# Replacing residues in an antibody against a Bradyrhizobium DUF2188 protein

A phenylalanine at the end of a helix marks this binding site, its aromatic ring lying among lysines, histidines and a threonine. It belongs to the target, a DUF2188 domain-containing protein from Bradyrhizobium, and the binder is an antibody Fv. All structures and outcomes here are computed, so experiments might tell a different story.

Target sequence, possibly one domain of the protein: MAEITHFIALSYDRTDGELVPGRQSKCASPAAAIEHAKHLWKTFGHAGAAAIVRTGHPETKTTVLRTYGMVPNDLKQEPPPAPPFQ

Starting antibody: VH: EVQLVESGGGVVQPGGSLRLSCAASGFTSDEYVVHWVRQAPGKGLEWVSVIKAAENRKYYADSVKGRFSISRDDSKNSLYLQMNSLRTEDTALYYCAKLELLYDSNGNPGLDLKDVWGQGTTVTVSS VL: QSVLTQPPSASGTPGQRVTISCSGSSSDVDIDDVNWYQQLPGTAPKLLIYSNNKRPSGVPDRFSGSKSGTSASLAISGLQSEDEADYYCAAWESRESYVFGGGTKLTVL

The predicted pose of the binder on its target:
């Protein structure tokens, strides 16, 4: 089975003092994910945002492309939680 | 189709107050960034205020800061601009505008921004 | 006085290429992701270019944008009479402030 690759933009906001993930968005390319993450942080006003690449078969691996603002420490060092694609 | 319709413009004296409304249809305003932009007669576009989708953050141009207040009522799918302590230089056609669209009609991120402007509502501040 | 400076006017003849500049008012202004708007007489503005050089669906490819350093440019090739309009650059000056340039009135001779 071929590996599946997804480019994802994630937003983060504070809820009760904790940084909570928001909506994740599937993007067409790494550059699109980076640009979308920048807009989530700069334009939409989210506390933080990240662009990531998810690859996997059968296990999902997450690579962080770029972060903006406040993101969880796990995202800076380890993959974030693996939300469903599509 | 996405539409924005402004209302509430009129003629007021300096120092007066006015409340503009922006009715949105075809989308929910809680997922969009909406701006107020004004244009004095024969002049260029001037950004006035924005309410951001995330955390309901509100920002203002320095020229209106402390006098204008933007708000959103999601139950009515509407935005408002409360204008206090009006000055003659506030005389303009006021637009509400959705200038950023991060999601397409299927809920996926769109890189192709599609702006929406209303027709504008006129505010005249004169003695 | 906008932080984005445009020439107040520009002109060309049908078929020519015209460029309109947009620059920060000082070296301390960090302009990122420049947008361009067209305003035909008596109408609301319309987005022509976003993210410096990208066209929304429905905008002809004779409209193009570029950015170099603190300066951005809108180019219109194959100039047509219906291109006679006011043109504005715009950008987020910061996360807290959006700004329009002063505008350029384009005349098609």
């Amino acid at each position: 089975m071929a590996e599946i690759t997804h480019f994802i933009a994630l937003s983060y906001d504070r809820t009760d003092g904790e940084l909570v993930p928001g909506r994740q968005s599937k993007c067409a390319s790494p550059a699109a994910a980076i640009e979308h993450a920048k807009h989530l942080w700069k334009t939409f006003g989210h506390a933080g945002a990240a662009a990531i690449v998810r690859t996997g078969h059968p296990e999902t691996k997450t690579t962080v492309l770029r972060t903006y603002g406040m993101v969880p420490n796990d995202l800076k060092q380890e993959p974030p939680p693996a939300p469903p694609f599509q | 189709e996405v539409q924005l319709v402004e209302s509430g413009g009129g003629v007021v004296q300096p120092g007066g107050s006015l409340r503009l409304s922006c009715a949105a249809s075809g989308f929910t305003s809680d997922e969009y960034v909406v701006h107020w932009v004004r244009q004095a007669p024969g002049k260029g576009l001037e950004w006035v205020s924005v309410i951001k989708a995330a955390e309901n953050r509100k920002y203002y141009a320095d020229s209106v800061k402390g006098r204008f207040s933007i708000s959103r009522d999601d139950s009515k799918n509407s935005l408002y601009l409360q204008m206090n302590s009006l000055r003659t230089e506030d005389t303009a056609l006021y637009y509400c505008a959705k200038l950023e669209l991060l999601y397409d009609s299927n809920g996926n991120p769109g890189l192709d921004l599609k702006d929406v402007w209303g027709q504008g509502t006129t505010v005249t501040v004169s003695s | 006085q906008s932080v984005l400076t445009q020439p107040p006017s520009a002109s060309g003849t049908p078929g020519q290429r015209v460029t309109i500049s947009c620059s920060g008012s000082s070296s301390d202004v960090d302009i990122d992701d420049v947008n361009w708007y067209q305003q035909l007489p008596g109408t609301a503005p319309k987005l022509l270019i976003y993210s410096n050089n990208k066209r929304p669906s429905g905008v002809p490819d004779r409209f193009s944008g570029s950015k170099s350093g603190t300066s951005a440019s809108l180019a219109i090739s194959g100039l047509q009479s219906e291109d006679e309009a006011d043109y504005y650059c715009a950008a987020w000056e910061s996360r807290e402030s959006y700004v329009f340039g002063g505008g350029t009135k384009l005349t098609v001779l």

The prefixes H: and L: mark the antibody's heavy and light chains, and target residues carry no prefix. Numbering is sequential along each chain and follows no antibody scheme.

In the starting model, the heavy chain gathers around Thr43 and Phe44, while the light chain meets Glu35, Lys38, Trp41 and Lys42. Each mutant is built on and compared with the baseline, the best design so far.

## H:Glu55Gly

H:Glu55, in CDR-H2, sits near the like charge of Asp13. With glycine there, the mutant ranks about the same, and the baseline stands. Glycine makes no lasting contact, so any relief from repulsion may be offset by losing the side chain.

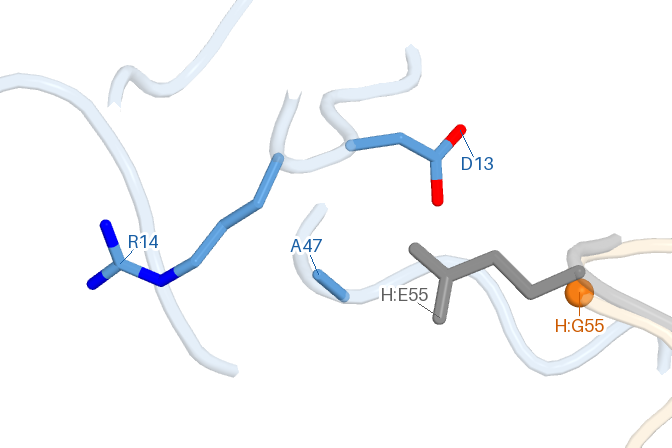
H:Glu55Gly near Asp13, Arg14 and Ala47, with the old side chain gray, the new one orange and target residues blue. The close-ups each come from a single predicted structure, whose polar contacts are dashed; some don't hold up in repeat predictions, and the text doesn't count them.

## H:Tyr103Leu

H:Tyr103, in CDR-H3, rests against Arg23. The calculation has no clear preference, so tyrosine stays. Leucine lies against His36 and His39 instead, apparently trading one patch for another of similar value.

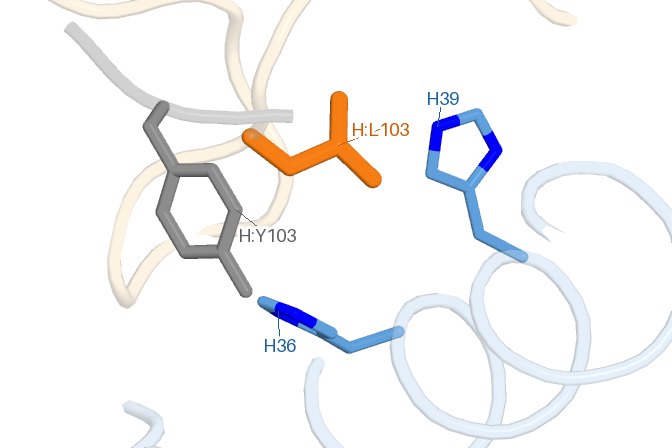
H:Tyr103Leu with His36 and His39, the old binder overlaid on the new pose.

## H:Ala53Asp/H:Ala54Thr/L:Trp92Asp/L:Arg95Leu

The CDR-H2 alanines contact the stretch from Phe44 to His46. In CDR-L3, L:Trp92 covers Lys42 and Thr43, and L:Arg95 hydrogen-bonds to the backbone of Trp41 and His46. This mutant ranks far worse and is discarded. No reliable binding arrangement emerges. Disturbing both loops probably removes too much support, though no single replacement can be blamed.

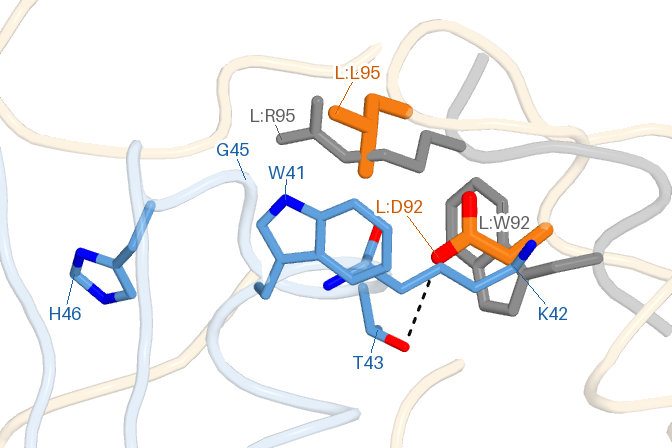
L:Arg95Leu and L:Trp92Asp with Trp41, Lys42, Thr43, Gly45 and His46.

## L:Val34Ala

L:Val34, in CDR-L1, has no consistent contact with the target. Alanine ranks better and enters the baseline. It does not engage the target either, so direct contacts cannot explain the gain. A smaller side chain might let the neighboring loops settle differently.

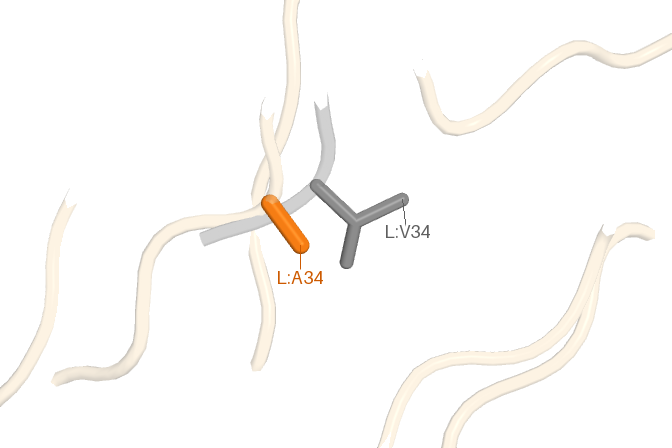
L:Val34Ala, with no target residue near enough to show.

## H:Leu101His/L:Trp92Gln

H:Leu101, in CDR-H3, grazes Phe44, while L:Trp92 lies across Lys42 and Thr43. The calculation strongly disfavors the pair, and neither is kept. Histidine makes no stable contact, whereas glutamine hydrogen-bonds to Thr43 and the Lys42 backbone. Polar groups must shed water to form such bonds, so these may not repay the loss of nonpolar surface at either position.

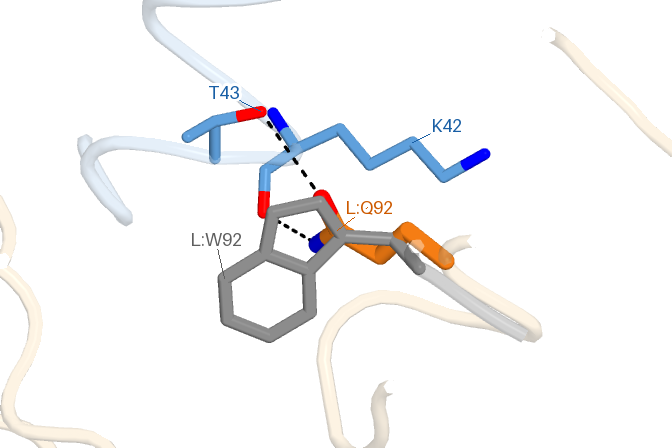
L:Trp92Gln beside Lys42 and Thr43.

## H:Leu111Phe/L:Asp33Gly

H:Leu111, in CDR-H3, has no regular target partner. L:Asp33, in CDR-L1, forms a salt bridge with Lys38 but also sits near Glu35. The mutant ranks worse, leaving the baseline unchanged. Phenylalanine finds no partner, glycine only brushes Lys38, and L:Asp32 loses its own bridge to that lysine. New bridges from L:Asp30 to Lys38 and Lys42 seem insufficient compensation.

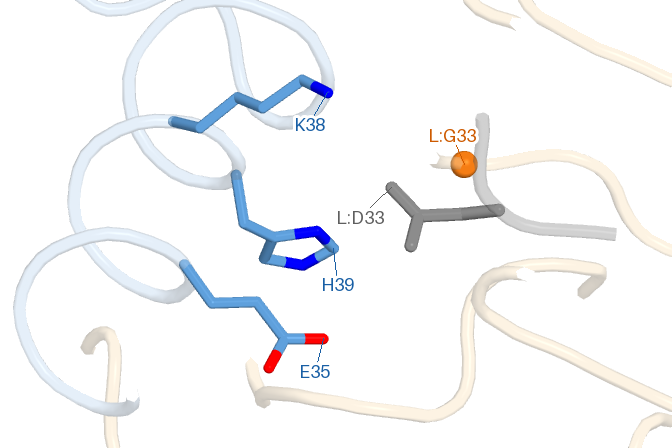
L:Asp33Gly with Glu35, Lys38 and His39.

## H:Glu31Arg/H:Leu102Tyr/H:Ser105Ala/L:Arg95Lys

H:Glu31, in CDR-H1, hydrogen-bonds to His46. In CDR-H3, H:Leu102 contacts Phe44 and H:Ser105 meets Cys27 and Ala28, while L:Arg95 holds Trp41 and Lys42. The combination is disfavored and dropped.

The antibody shifts on the target. The new arginine loses the His46 bond, tyrosine adds His36 and His39, and alanine pairs with the backbone of Cys27 and Ala28. Lysine bonds to the His46 backbone instead of that of Trp41. The shifted fit may be poorer overall, but its cause is not isolated.

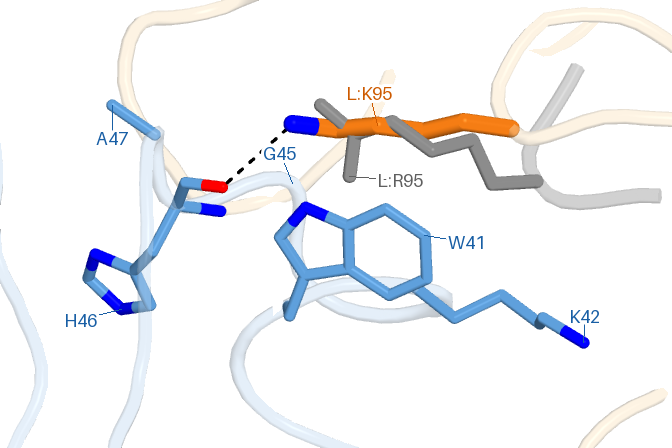
L:Arg95Lys among Trp41, Lys42, Gly45 and His46.

## H:Glu55Gly/L:Asp33Gly

In the current baseline, H:Glu55 touches Asp13 and Ala47 and hydrogen-bonds to the Arg14 backbone, while L:Asp33 pairs with Lys38. The double mutant ranks far worse and is set aside. Neither glycine holds the target, and L:Asp30 again takes over Lys38 from L:Asp32. Both mutants containing L:Asp33Gly fall behind, which casts suspicion on it. H:Glu55Gly, neutral earlier, may also cost more now that the glutamate has contacts to lose.

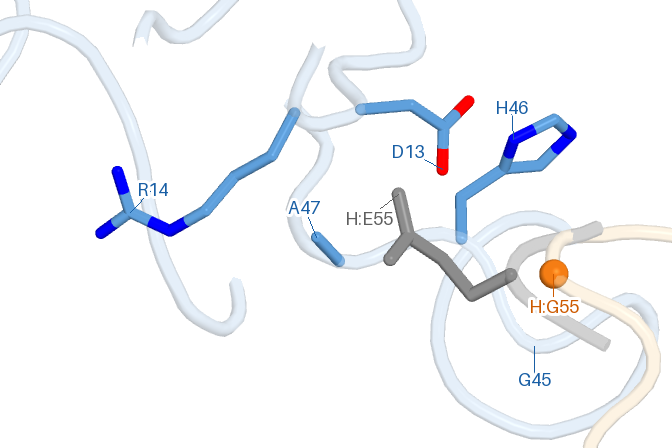
H:Glu55Gly with Asp13, Arg14 and Gly45 to Ala47.

## H:Pro109Tyr/H:Asp115Glu

Neither CDR-H3 residue keeps a target contact in this baseline, although the proline did in the starting model. The calculation favors the pair, and both are carried forward.

Tyrosine lies against Cys27 and His36, and its backbone hydrogen-bonds to that of Lys26. Proline lacks an amide hydrogen and restricts the chain, so replacing it could ease this pairing. Elsewhere, H:Glu55 gains a salt bridge with Arg14, and H:Leu99 takes the place of H:Leu102 on Phe44. H:Glu115 stays off the target, but an indirect contribution remains possible.

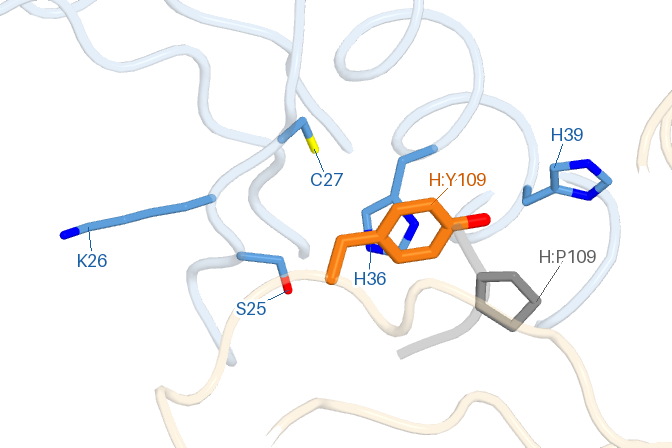
H:Pro109Tyr with Lys26, Cys27 and His36, the old binder overlaid on the new pose.

## H:Asp30Ser/H:Asp112Asn/H:Lys114Arg/L:Glu93Leu

These residues, spread over CDR-H1, CDR-H3 and CDR-L3, all lack persistent target contacts. The mutant ranks better and becomes the baseline. The new residues also stay off the target, but H:Arg57 now leans on Gly45, H:Tyr109 on Lys26 and H:Leu111 on His39. Removing three negative charges may alter how the loops sit, though the credit belongs to the group.

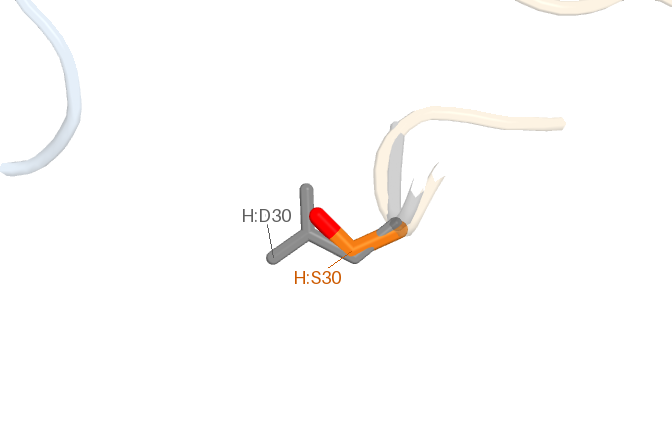
H:Asp30Ser, with no target residue within drawing range.

## H:Tyr109Trp/L:Arg95Lys

H:Tyr109 spans Lys26 to Ala28, and L:Arg95 hydrogen-bonds to the backbone of Trp41, Gly45 and His46. The ranking hardly moves, so the baseline is retained. Tryptophan contacts only Lys26, and lysine rests on Trp41 and Lys42 without the hydrogen bonds. Keeping an aromatic ring and a long, positive side chain may be enough here.

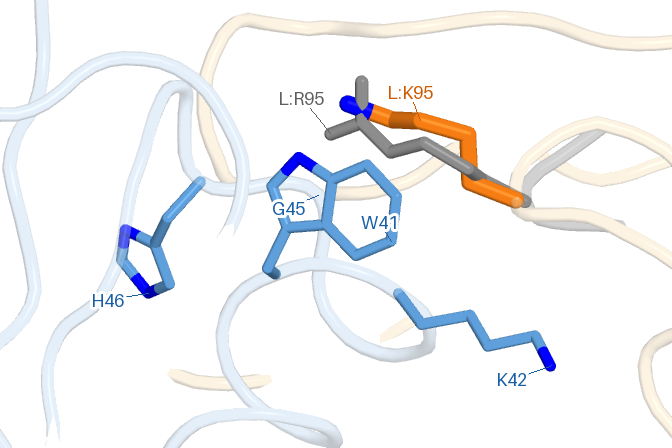
L:Arg95Lys beside Trp41, Lys42, Gly45 and His46.

## H:Asn108Tyr

H:Asn108, in CDR-H3, just reaches Lys26. Tyrosine ranks about level with it and is not adopted. The larger residue only skims Lys26 and Cys27, probably burying too little surface to matter.

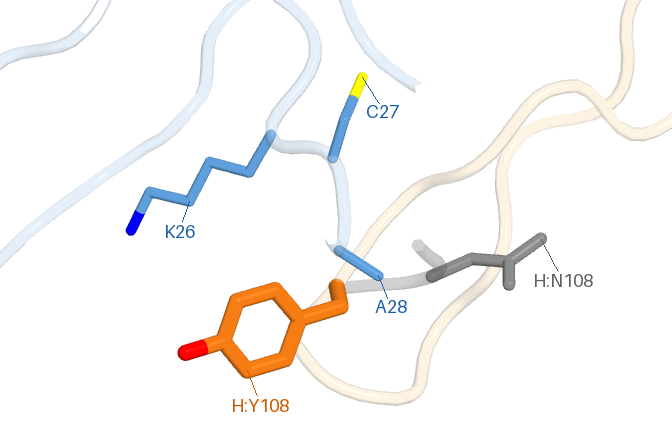
H:Asn108Tyr near Lys26, Cys27 and Ala28.

## H:Leu99Glu/H:Glu100Tyr/L:Asp32Tyr/L:Ser51Lys

In CDR-H3, H:Leu99 presses on Phe44 and H:Glu100 grazes it. L:Asp32 forms salt bridges with Lys38 and Lys42, and L:Ser51, in CDR-L2, hydrogen-bonds to His39. This set ranks worse and is not kept.

Both new heavy-chain residues make only glancing contact. L:Tyr32 and L:Lys51 still touch Lys38 and His39, respectively, but the bridges and hydrogen bond are gone. Those losses, or a charge placed beside the Phe44 ring, could account for the decline.

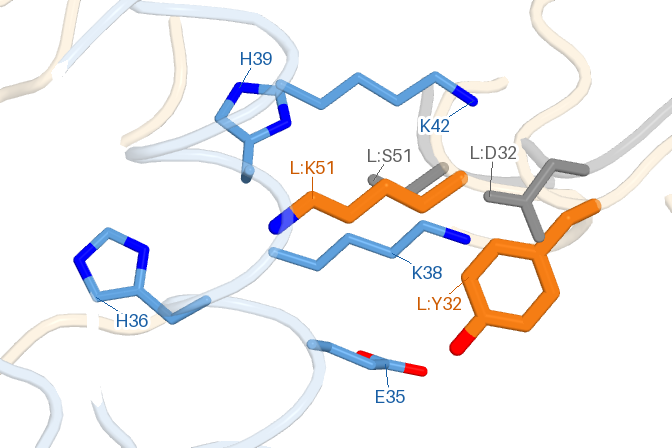
L:Ser51Lys and L:Asp32Tyr with Glu35, Lys38, His39 and Lys42.

## H:Ala54Asp

H:Ala54 nestles against Gly45 and His46. Aspartate is neither favored nor disfavored, and alanine remains. The new residue hydrogen-bonds to His46 but brings negative charge near Asp13, while H:Glu55 and H:Arg57 lose contacts. Gains and losses plausibly cancel.

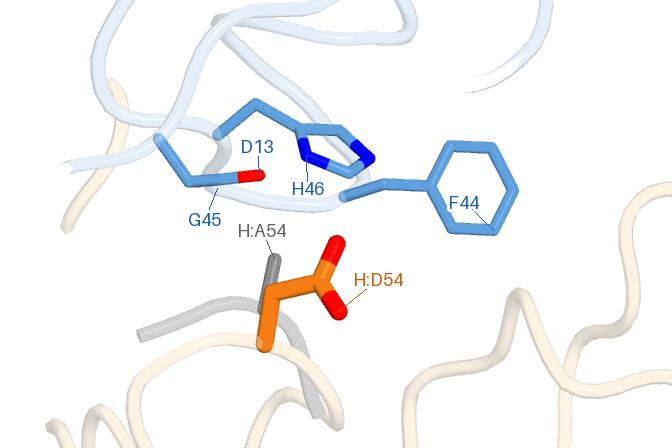
H:Ala54Asp with Asp13, Phe44, Gly45 and His46.

## H:Leu101Val/H:Asn108Trp/H:Tyr109Val/L:Arg95Met

H:Leu101 now sits against Phe44, H:Asn108 brushes Lys26, and H:Tyr109 covers Lys26 to Ala28. L:Arg95 bonds to the backbone around the helix end. The calculation disfavors this mutant, so the baseline holds.

H:Val101 keeps Phe44, tryptophan reaches Lys26 and Cys27, and H:Val109 meets His36 and the Lys26 backbone. Methionine touches Trp41 and Lys42 without hydrogen bonds, as lysine did in a mutant that held its rank. Loss of the positive charge or of the ring at H:109 may therefore matter more than those bonds.

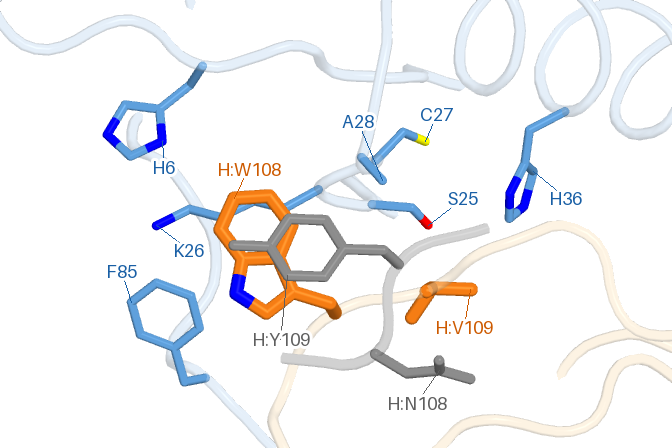
H:Tyr109Val and H:Asn108Trp with Ser25 to Ala28 and His36.

## H:Glu55His/H:Leu111Val

H:Glu55 lies against Asp13 and bonds to the Arg14 backbone, while H:Leu111 contacts His36 and His39. Together the replacements rank worse and are left behind. Histidine hydrogen-bonds to Asp13 but gives up Arg14, and the shorter valine no longer reaches His39. Either loss could outweigh the relief of charge repulsion.

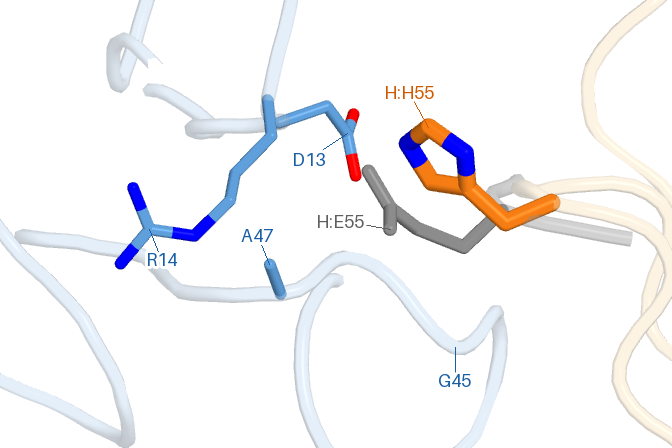
H:Glu55His near Asp13, Arg14, Gly45 and Ala47.

## H:Arg57Gly/H:Glu100Asp/H:Tyr109Arg/L:Asp32Trp

H:Arg57, in CDR-H2, bonds to the Gly45 backbone, and H:Glu100 lightly touches Phe44. H:Tyr109 lies along Lys26 to Ala28, and L:Asp32 pairs with Lys38 and Lys42. The mutant is heavily disfavored and goes no further. The antibody moves, and among the new residues only H:Asp100 keeps a contact, with Thr43. Releasing several separate attachment points at once is a likely cause.

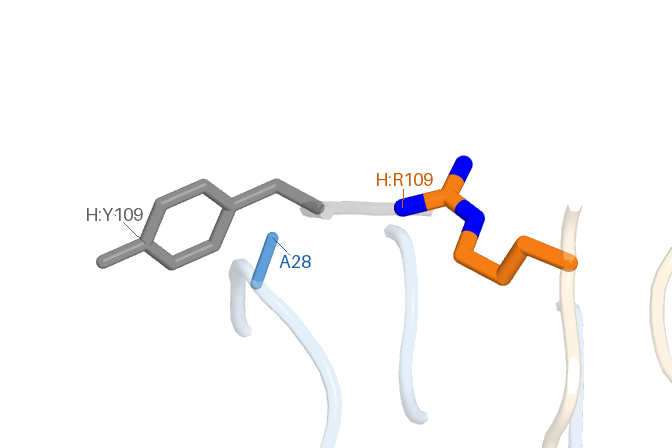
H:Tyr109Arg with Ala28, the old binder overlaid on the new pose.

## The resulting design

The best design carries H:Asp30Ser/H:Pro109Tyr/H:Asp112Asn/H:Lys114Arg/H:Asp115Glu and L:Val34Ala/L:Glu93Leu. It ranks far better than the start, and its interface is predicted with confidence.

Final antibody: VH: EVQLVESGGGVVQPGGSLRLSCAASGFTSSEYVVHWVRQAPGKGLEWVSVIKAAENRKYYADSVKGRFSISRDDSKNSLYLQMNSLRTEDTALYYCAKLELLYDSNGNYGLNLREVWGQGTTVTVSS VL: QSVLTQPPSASGTPGQRVTISCSGSSSDVDIDDANWYQQLPGTAPKLLIYSNNKRPSGVPDRFSGSKSGTSASLAISGLQSEDEADYYCAAWLSRESYVFGGGTKLTVL

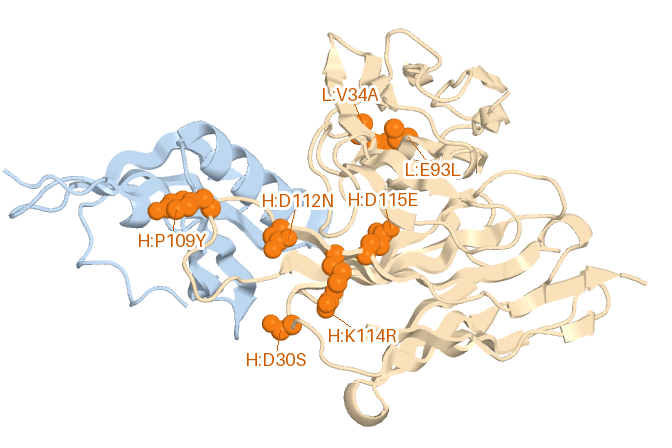
The final complex, with the target pale blue, the binder pale orange and side chains that differ from the start as orange spheres.

## What the predictions favor against this target

The predictions favor a nonpolar cradle for Phe44, supplied by H:Val33, H:Leu99, H:Leu101 and H:Leu113. Along the helix, H:Leu111 covers His36 and His39, and the broad ring of L:Trp92 covers Lys42 and Thr43. An aromatic residue at H:109 appears to suit the surface around Lys26.

The favored polar contacts pair the acidic L:Asp32 and L:Asp33 with the helix lysines, L:Lys54 with Glu35, and L:Ser51 with His39. Long, basic side chains at H:52, H:57 and L:95 meet the backbone at the helix end. At L:95, arginine is retained, though lysine is tolerated in one combination.

The tested single replacements at H:54, H:103 and H:108 make little difference. Combinations that strip the CDR-L1 acids, put polar residues in the Phe44 cradle or remove L:Trp92 are disfavored, although their individual costs remain uncertain. Positions off the interface also deserve attention, since of all the retained replacements only H:Tyr109 steadily touches the target in the model.